Redesigning a minibinder for the PTS system galactose-specific IIA component

The target is the bacterial PTS system galactose-specific IIA component.

Target sequence: MIAFDTLFTKDRIYISNKTNQEDIFREVYQDLLKQNCVTKDFLRNLCERERIYPTGIDLTPVDSSLPNIAIPHTESQFVKTSGIVPIKLNHPVYFYNMIHPKEELPVSFLFMILNQDGQEQTGLLASIMDFINSCDKDELAAFLQMKDTEDLFNFLKNNFKGVIAND

Starting binder sequence: MEEEEEIIKYVRRLRRAFADRDEEAVKEALDYLRRRFGSVHPEFIELVEDAAEEGFKRREEEGDLSAVIDIFLVIEKFAKIFLRRQ

Structure prediction before any mutation:
Amino acid sequence: MIAFDTLFTKDRIYISNKTNQEDIFREVYQDLLKQNCVTKDFLRNLCERERIYPTGIDLTPVDSSLPNIAIPHTESQFVKTSGIVPIKLNHPVYFYNMIHPKEELPVSFLFMILNQDGQEQTGLLASIMDFINSCDKDELAAFLQMKDTEDLFNFLKNNFKGVIAND
Amino acid sequence: MEEEEEIIKYVRRLRRAFADRDEEAVKEALDYLRRRFGSVHPEFIELVEDAAEEGFKRREEEGDLSAVIDIFLVIEKFAKIFLRRQ
């Protein structure tokens, strides 16, 4: 089991007012670089990977009231600190659907994954999906619409149970 | 064993087989899913087969399989939702 405090920190939860994907990634990247969590090449590779391997996830089948999410990430060589970086988007931004990559999705929340190896990536993604599947749908909808980083952190602290990876 | 749980088990086997680069295990799991469930859940089996074809393409290019593994993980975690839409 990977503990909550290993996955999330208050210093890496963001709310963005940017209106396009690259500006959001750049805004977060600049802070992650300042914290020495990523290399200088992280932003370029994150943007390139999202174009080639989109990470949008359609949550409307789970419940029609849920906004869609994405899980942007890049190769481990550009990451210095493992974890999950929640990013609330105040303006929906289009991402392509991971499963149907020709389909655009309006996305309002990101779980950016900072992985230091491929096995860790699978575990981090699985934990995010388990969190989504385990939450009460009304509570999850409210969480994804929160506008205060401390509220986001406290919800995750109380509801994200860590990772028991059986990949 | 309920059909949904068996399908999820084999999607998980597919994901692990790609992670292990075990082509024989991938083909065996795909063949089983098509034989047993291809008539009952044709759209879901097609989705799984399309994801696997992308995985074979990336293996040929010596590319990164992590995106294909991520796709199968999402398919696995949402399988009940996908199956009930059929």
């Amino acid at each position: 089991m990977i503990a909550f405090d290993t996955l999330f920190t208050k210093d890496r939860i963001y709310i963005s007012n940017k209106t396009n994907q690259e500006d959001i990634f750049r805004e977060v990247y600049q802070d992650l670089l300042k914290q020495n969590c990523v290399t200088k090449d992280f932003l370029r590779n994150l943007c390139e990977r999202e174009r080639i391997y989109p990470t949008g996830i359609d949550l409307t089948p789970v419940d029609s009231s849920l906004p869609n999410i994405a899980i942007p990430h890049t190769e481990s060589q550009f990451v210095k600190t493992s974890g999950i970086v929640p990013i609330k988007l105040n303006h929906p931004v289009y991402f392509y659907n991971m499963i149907h990559p020709k389909e655009e999705l309006p996305v309002s929340f990101l779980f950016m994954i900072l992985n230091q190896d491929g096995q860790e990536q699978t575990g981090l993604l699985a934990s995010i999906m388990d969190f989504i599947n385990s939450c009460d749908k009304d509570e999850l909808a409210a969480f994804l619409q929160m506008k205060d980083t401390e509220d986001l952190f406290n919800f995750l602290k109380n509801n994200f149970k860590g990772v028991i990876a059986n990949d | 064993m309920e059909e949904e749980e068996e399908i999820i088990k084999y999607v998980r086997r597919l994901r692990r087989a790609f992670a292990d680069r075990d082509e024989e295990a991938v083909k065996e799991a795909l063949d089983y899913l098509r034989r047993r469930f291809g008539s009952v859940h044709p759209e879901f089996i097609e989705l799984v087969e399309d994801a696997a074809e992308e995985g074979f393409k990336r293996r040929e290019e010596e590319g990164d399989l992590s995106a294909v593994i991520d796709i199968f993980l999402v398919i696995e975690k949402f399988a009940k939702i996908f199956l009930r839409r059929q």

All structures and binding outcomes here are computed predictions, and none has been measured in an experiment.

Round 1 makes the binder replacements R15W and A67Q, and the variant is predicted to bind worse than the starting sequence. Arg15 only grazes the target, whereas tryptophan rests against target Thr122. Gln67 keeps the alanine's contact with target Tyr53 and adds a hydrogen bond to the backbone of target Pro54. These added contacts do not explain the decline, and the starting design remains the parent sequence.

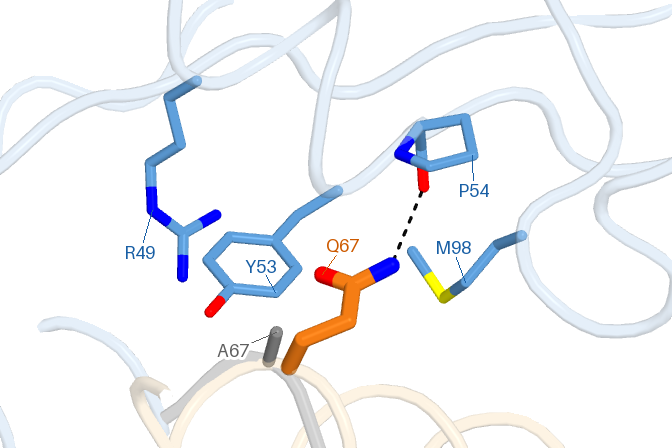
A67Q near target Arg49, Tyr53, Pro54 and Met98, with the old side chain gray, the new one orange and target residues blue. Here and below, any dashes link polar atoms that lie close in one sampled model; the text counts only contacts that most of the models share.

Round 2 tries R16Q and D64E, leaving predicted binding about the same. Gln16 gives up the arginine's hydrogen bond to the backbone of target Asn166. Asp64 forms a salt bridge with target Arg49 but also lies near the negatively charged target Glu75; the longer glutamate does neither and just brushes target Tyr53. Losing an attraction and a repulsion together may even out. Neither replacement is kept.

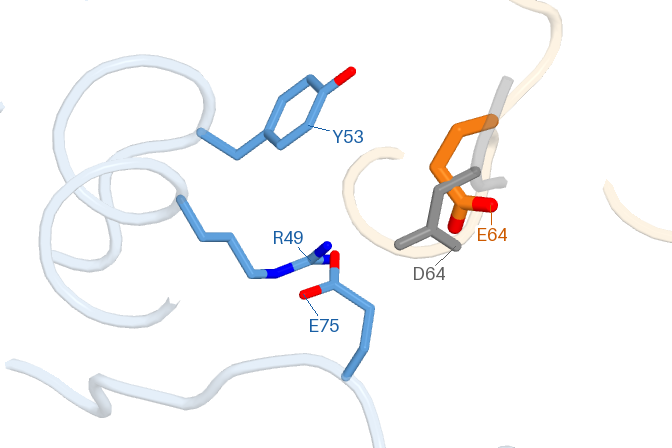
D64E with target Arg49, Tyr53 and Glu75.

In round 3, D70N, V74K and K77E together are predicted to bind far worse. All three lie in the binder's helix 4. In the parent sequence, Asp70 hydrogen-bonds to target His73 and Gln121, Val74 nestles against target Met98 and Met129, and Lys77 pairs with target Asp130. The variant cannot be placed reliably, so its contacts are unknown. A charge among methionines and an acid facing an aspartate are both plausible causes. The set is dropped.

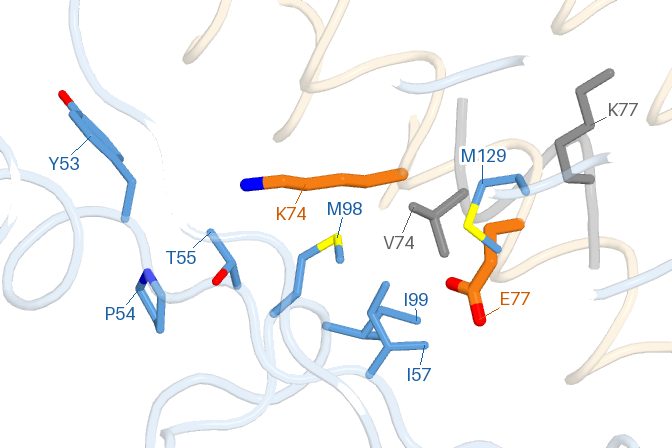
V74K and K77E, shown with target Tyr53, Ile57, Met98, Ile99 and Met129.

Round 4 pairs R58Y with I75E, and the prediction is for much worse binding. Binder Arg58 lies against target Tyr53, but tyrosine finds no lasting partner. Binder position 75 only skims target Ile99 with either side chain, though glutamate may be costly beside that nonpolar group. Binder Asp64 also trades its salt bridge for a hydrogen bond to target Tyr53. The parent sequence stands.

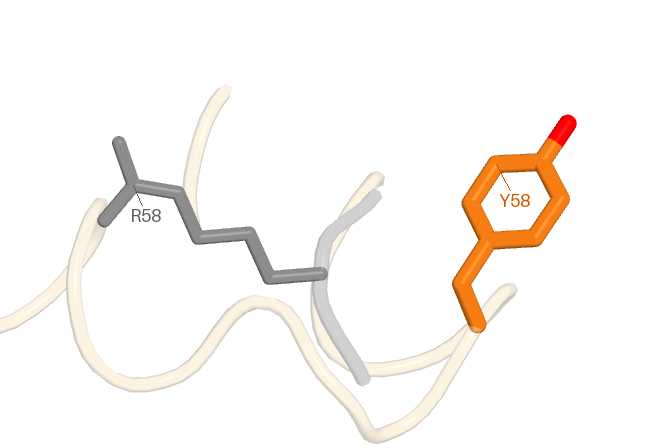
R58Y, with the old binder laid onto the new pose and no target residue close enough to draw.

Round 5 introduces D64A and L65E, which are predicted to bind better. Ala64 sheds both the salt bridge to target Arg49 and the repulsion from target Glu75, and settles against target Tyr53. Binder Glu61 gains a hydrogen bond to the same tyrosine, while position 65 has no stable target contact before or after. Since Glu64 also shed both charge interactions without benefit, the new contacts with the tyrosine may be what helps. Both replacements enter the parent sequence.

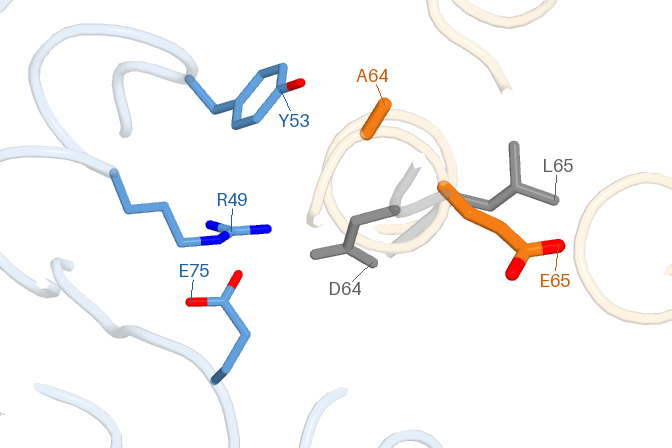
D64A and L65E, shown with target Arg49, Tyr53 and Glu75.

With E61M and R85H in round 6, predicted binding is essentially unchanged. Met61, in a binder loop, loses the hydrogen bond to target Tyr53. His85 hardly reaches target Pro61, which the arginine both touches and hydrogen-bonds through the backbone. New hydrogen bonds from binder Arg58 and Glu62 to target Ile52 and Tyr53 may compensate. The pair is not adopted.

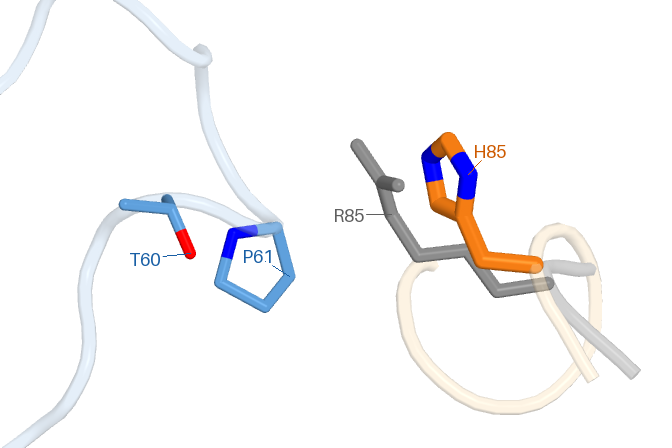
R85H beside target Thr60 and Pro61.

Round 7 tests R16N and R85N, with no appreciable change in predicted binding. Binder Arg16 now only grazes target Asp167, so its departure removes little. Asn85 preserves the hydrogen bond to the backbone of target Pro61, and binder Phe82 shifts from target Ile99 to that proline. Neither arginine appears essential, but the parent sequence stays as it is.

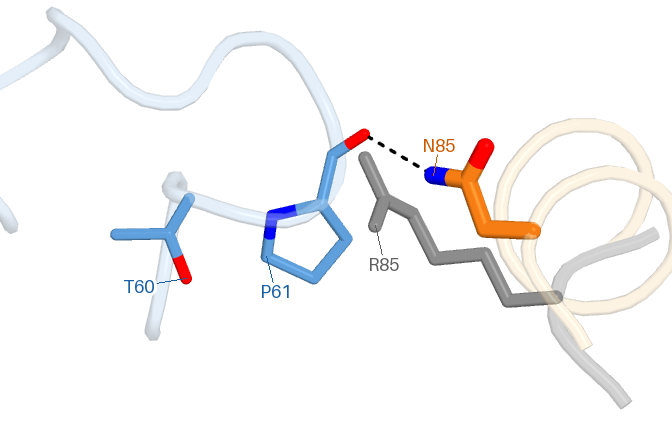
R85N beside target Thr60 and Pro61.

Round 8 brings R12M and F78Y, and this variant is predicted to bind worse. Met12 abandons a salt bridge with target Asp167. Binder Phe78 sits in a largely nonpolar pocket lined by target Ile57, Leu59, Val62 and Met129. Tyrosine hydrogen-bonds to the backbone of target Asp58 and touches target Pro61, but keeps only Met129 from that lining. Its hydroxyl may draw the ring out of position. Both are discarded.

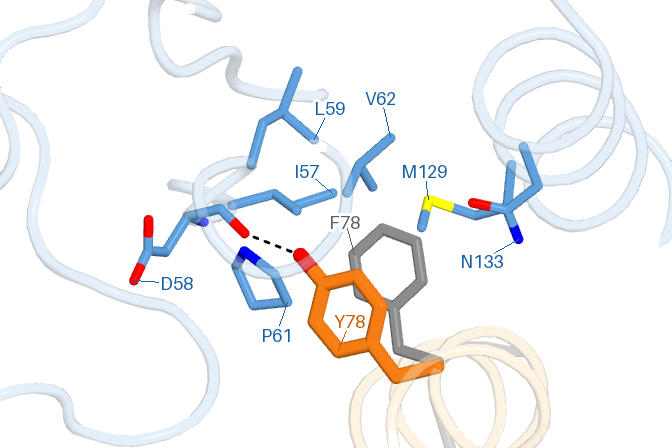
F78Y among target Ile57, Asp58, Leu59, Pro61, Val62 and Met129.

The replacements in round 9, R12E and V74A, give worse predicted binding. Glu12 also forfeits the salt bridge to target Asp167. Ala74 still reaches target Met129 but no longer Met98, and binder Phe78 loses target Leu59. The smaller side chain probably underfills this hydrophobic patch, although the lost salt bridge could contribute as well. Neither is carried forward.

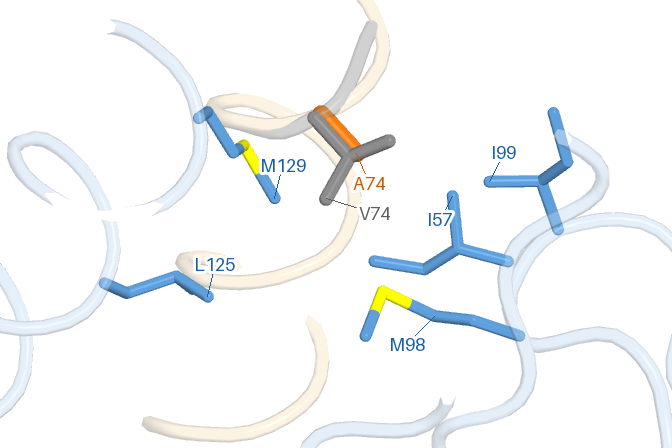
V74A facing target Ile57, Met98, Leu125 and Met129.

Round 10 combines A64I, K77S and R85L and is predicted to bind worse. Ile64 stays against target Tyr53 and extends to target Glu75, while binder Glu61 loses its hydrogen bond. Ser77 adds a hydrogen bond to target Asn133 but lacks the lysine's salt bridge to target Asp130 and its contact with target Ala126. Leu85 scarcely meets target Pro61. Position 85 has tolerated other changes, so the shortened residue 77 or bulkier residue 64 seems more likely responsible. All three are dropped.

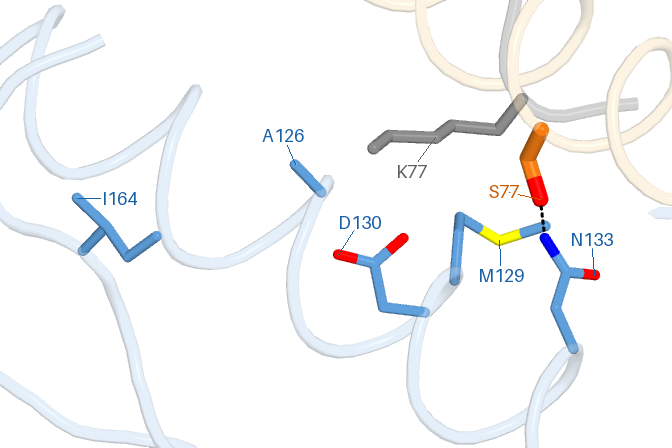
K77S with target Ala126, Met129, Asp130 and Asn133.

For round 11 the replacements are E62M and F78Y, and binding is predicted to be worse. Met62 leans on target Glu75, which the binder's glutamate only approaches. Tyr78 again bonds to the backbone of target Asp58 and lets go of target Ile57, Leu59 and Val62. The same rearrangement with a different accompanying replacement strengthens the inference that a hydroxyl suits this pocket poorly. The parent sequence is retained.

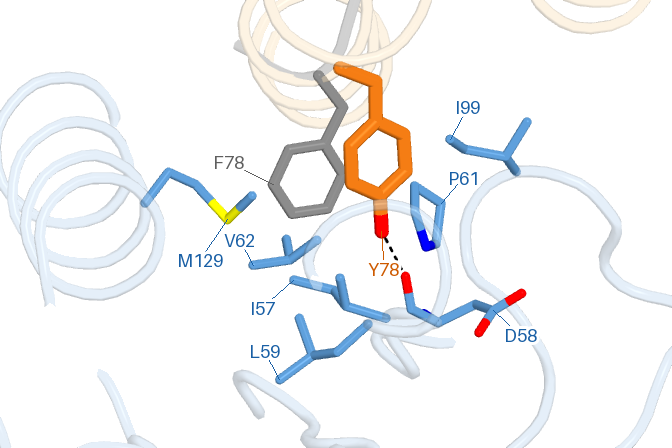
F78Y with target Ile57, Asp58, Leu59, Val62 and Met129.

Round 12, with E61P and D70S, is predicted to bind worse. Proline removes the binder loop's hydrogen bond to target Tyr53. Ser70 keeps the bond to target Gln121 but loses the one to target His73, along with contacts to target Met98 and Leu125. Methionine at binder position 61 was tolerated without its hydrogen bond, so any harm from proline may come from constraining the loop. The pair is set aside.

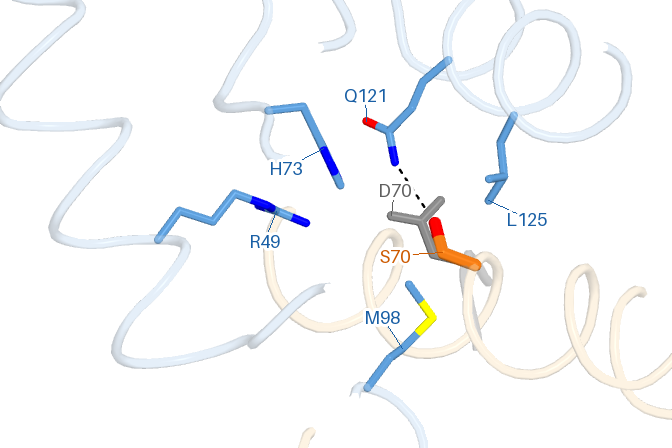
D70S near target His73, Met98, Gln121 and Leu125.

Round 13 makes L47V and G63A, and predicted binding is far worse. Leu47, in binder helix 3, rests against target Ile99, which the shorter valine hardly reaches. Ala63 gains a backbone hydrogen bond to target Arg49 and contact with target Tyr53. These modest changes do not account for so large a drop; perhaps the loop needs a backbone shape that glycine adopts more easily. Neither is kept.

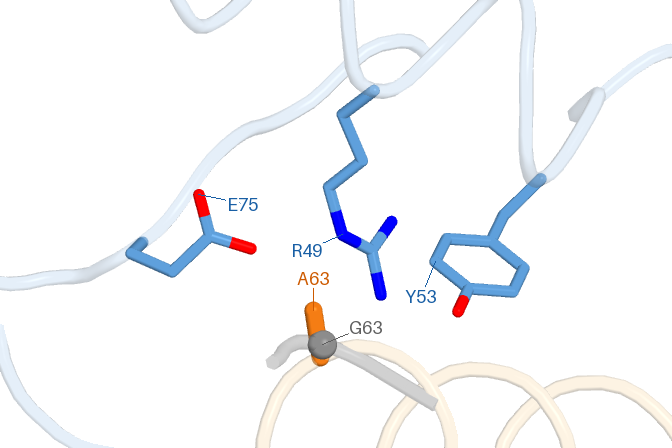
G63A beside target Arg49, Tyr53 and Glu75.

In round 14, L47Y and E62D yield a variant predicted to bind worse. Tyr47 maintains contact with target Ile99, and Asp62, like the glutamate, only skirts target Tyr53 and Glu75. Binder Val74 loses target Met129, possibly because the larger ring shifts the fit, but the contacts offer no clear explanation. The parent sequence continues unchanged.

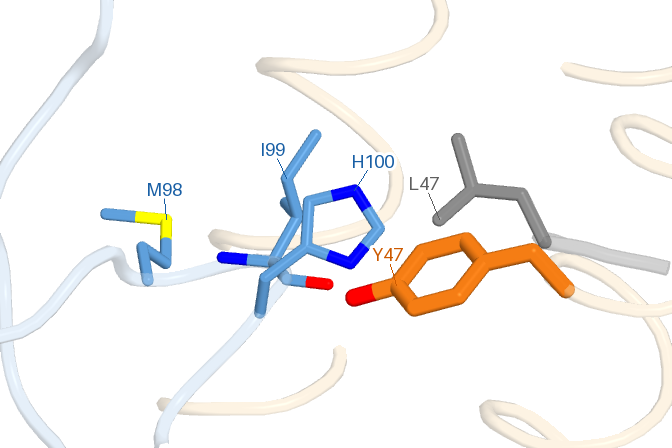
L47Y next to target Met98, Ile99 and His100.

Round 15 tries L47A and E62R, for which the prediction is worse binding. Arg62 turns a marginal position into a well-connected one, with salt bridges to target Glu48 and Glu75 and a hydrogen bond to target Asn45. Ala47, however, all but loses target Ile99, and binder Phe78 loses target Val62. Exposed salt bridges often contribute little because water competes for the charges, and these may not repay the lost packing. Both replacements are dropped.

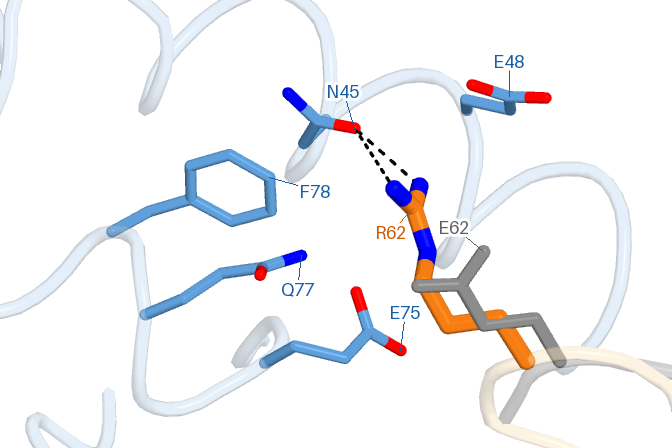
E62R with target Asn45, Glu48, Glu75 and Phe78.

Round 16 introduces E54V, L73I and I81Y, and the variant is predicted to bind better. Val54 meets target Pro101, where glutamate has no stable contact, and nearby binder Asp50 gains a hydrogen bond to target His100. Ile73 preserves the leucine's contacts with target Thr122, Leu125 and Ala126. Tyr81 retains target Pro61 and Val62 while also touching and hydrogen-bonding to target Asn133. This tyrosine thus adds a polar bond without surrendering nonpolar contacts, although its share of the gain cannot be separated. All three join the parent sequence.

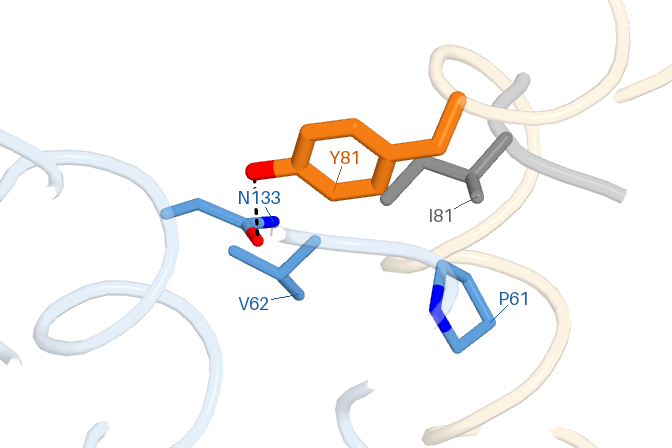
I81Y against target Pro61, Val62 and Asn133.

Round 17 applies F78R, K80H and R85K, with worse predicted binding as the result. Arg78 hydrogen-bonds to the backbone of target Asp58, as tyrosine did, and loses all the phenylalanine's nonpolar contacts. His80 leaves target Asn133, and binder Tyr81 loses its hydrogen bond there. Lys85 gives up only a faint contact with target Pro61. A charged group in place of the pocket-filling ring is the likeliest cause. None is adopted.

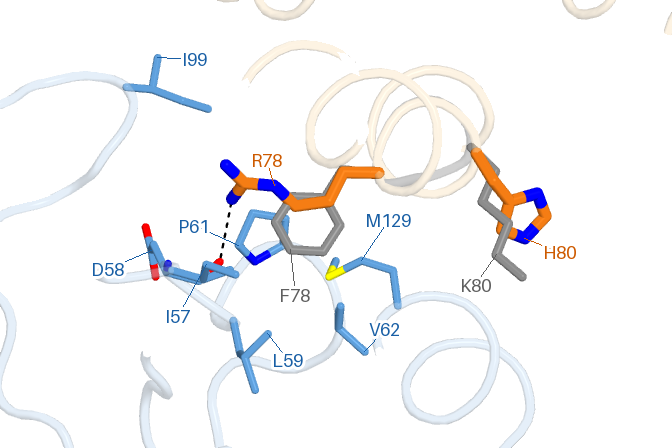
F78R and K80H, shown with target Ile57, Asp58, Leu59, Val62 and Met129.

Round 18 pairs D70S with F78L, and predicted binding stays about level. Ser70 again holds target Gln121 and releases target His73 and Leu125. Leu78 touches only target Met129, yet this thinner interface is tolerated. That suggests avoiding a polar group at binder position 78 matters more than reaching every pocket residue. It also points toward proline as the problem in round 12, although the parent sequence differs. Neither replacement is kept.

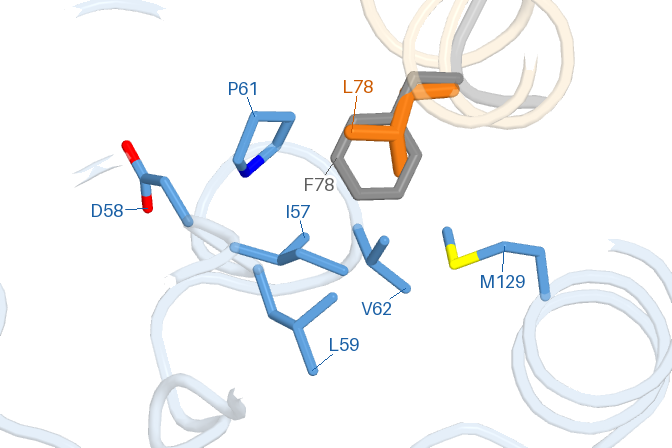
F78L among target Ile57, Leu59, Pro61, Val62 and Met129.

The best design overall comes from round 16 and carries E54V, D64A, L65E, L73I and I81Y. It is predicted to bind far better than the starting sequence, with a confidently modelled interface.

Final binder sequence: MEEEEEIIKYVRRLRRAFADRDEEAVKEALDYLRRRFGSVHPEFIELVEDAAEVGFKRREEEGAESAVIDIFIVIEKFAKYFLRRQ

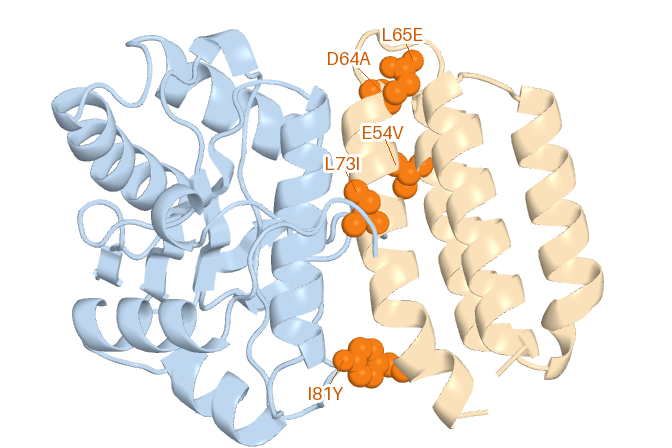
The final complex, with the target pale blue, the binder pale orange and side chains that differ from the start as orange spheres.

For this target, the predictions favor a hydrophobic face on binder helix 4 with polar partners around it, though each preference is inferred from combined replacements. Binder Ile73 and Val74 cover the area around target Leu125 and Met129, and position 78 suits a nonpolar side chain, phenylalanine or leucine. Tyr81 spans target Pro61, Val62 and Asn133, while Lys77 supplies a positive charge for target Asp130. Position 70 hydrogen-bonds to target Gln121 as either aspartate or serine. On helix 3, the favored residues are leucine at 47 for target Ile99, valine at 54 for target Pro101 and arginine at 58 for target Tyr53, which also accommodates a small alanine at binder position 64.

The predictions disfavor tyrosine or arginine at binder position 78, charges at 74 or 75, shrinking Val74, and replacing Leu47, Lys77 or Arg12. Loop changes that introduce Pro61 or remove Gly63 also accompany worse predicted binding, whereas positions 16 and 85 appear forgiving. New hydrogen bonds and salt bridges seldom improve predicted binding here when existing hydrophobic contacts are lost along the way.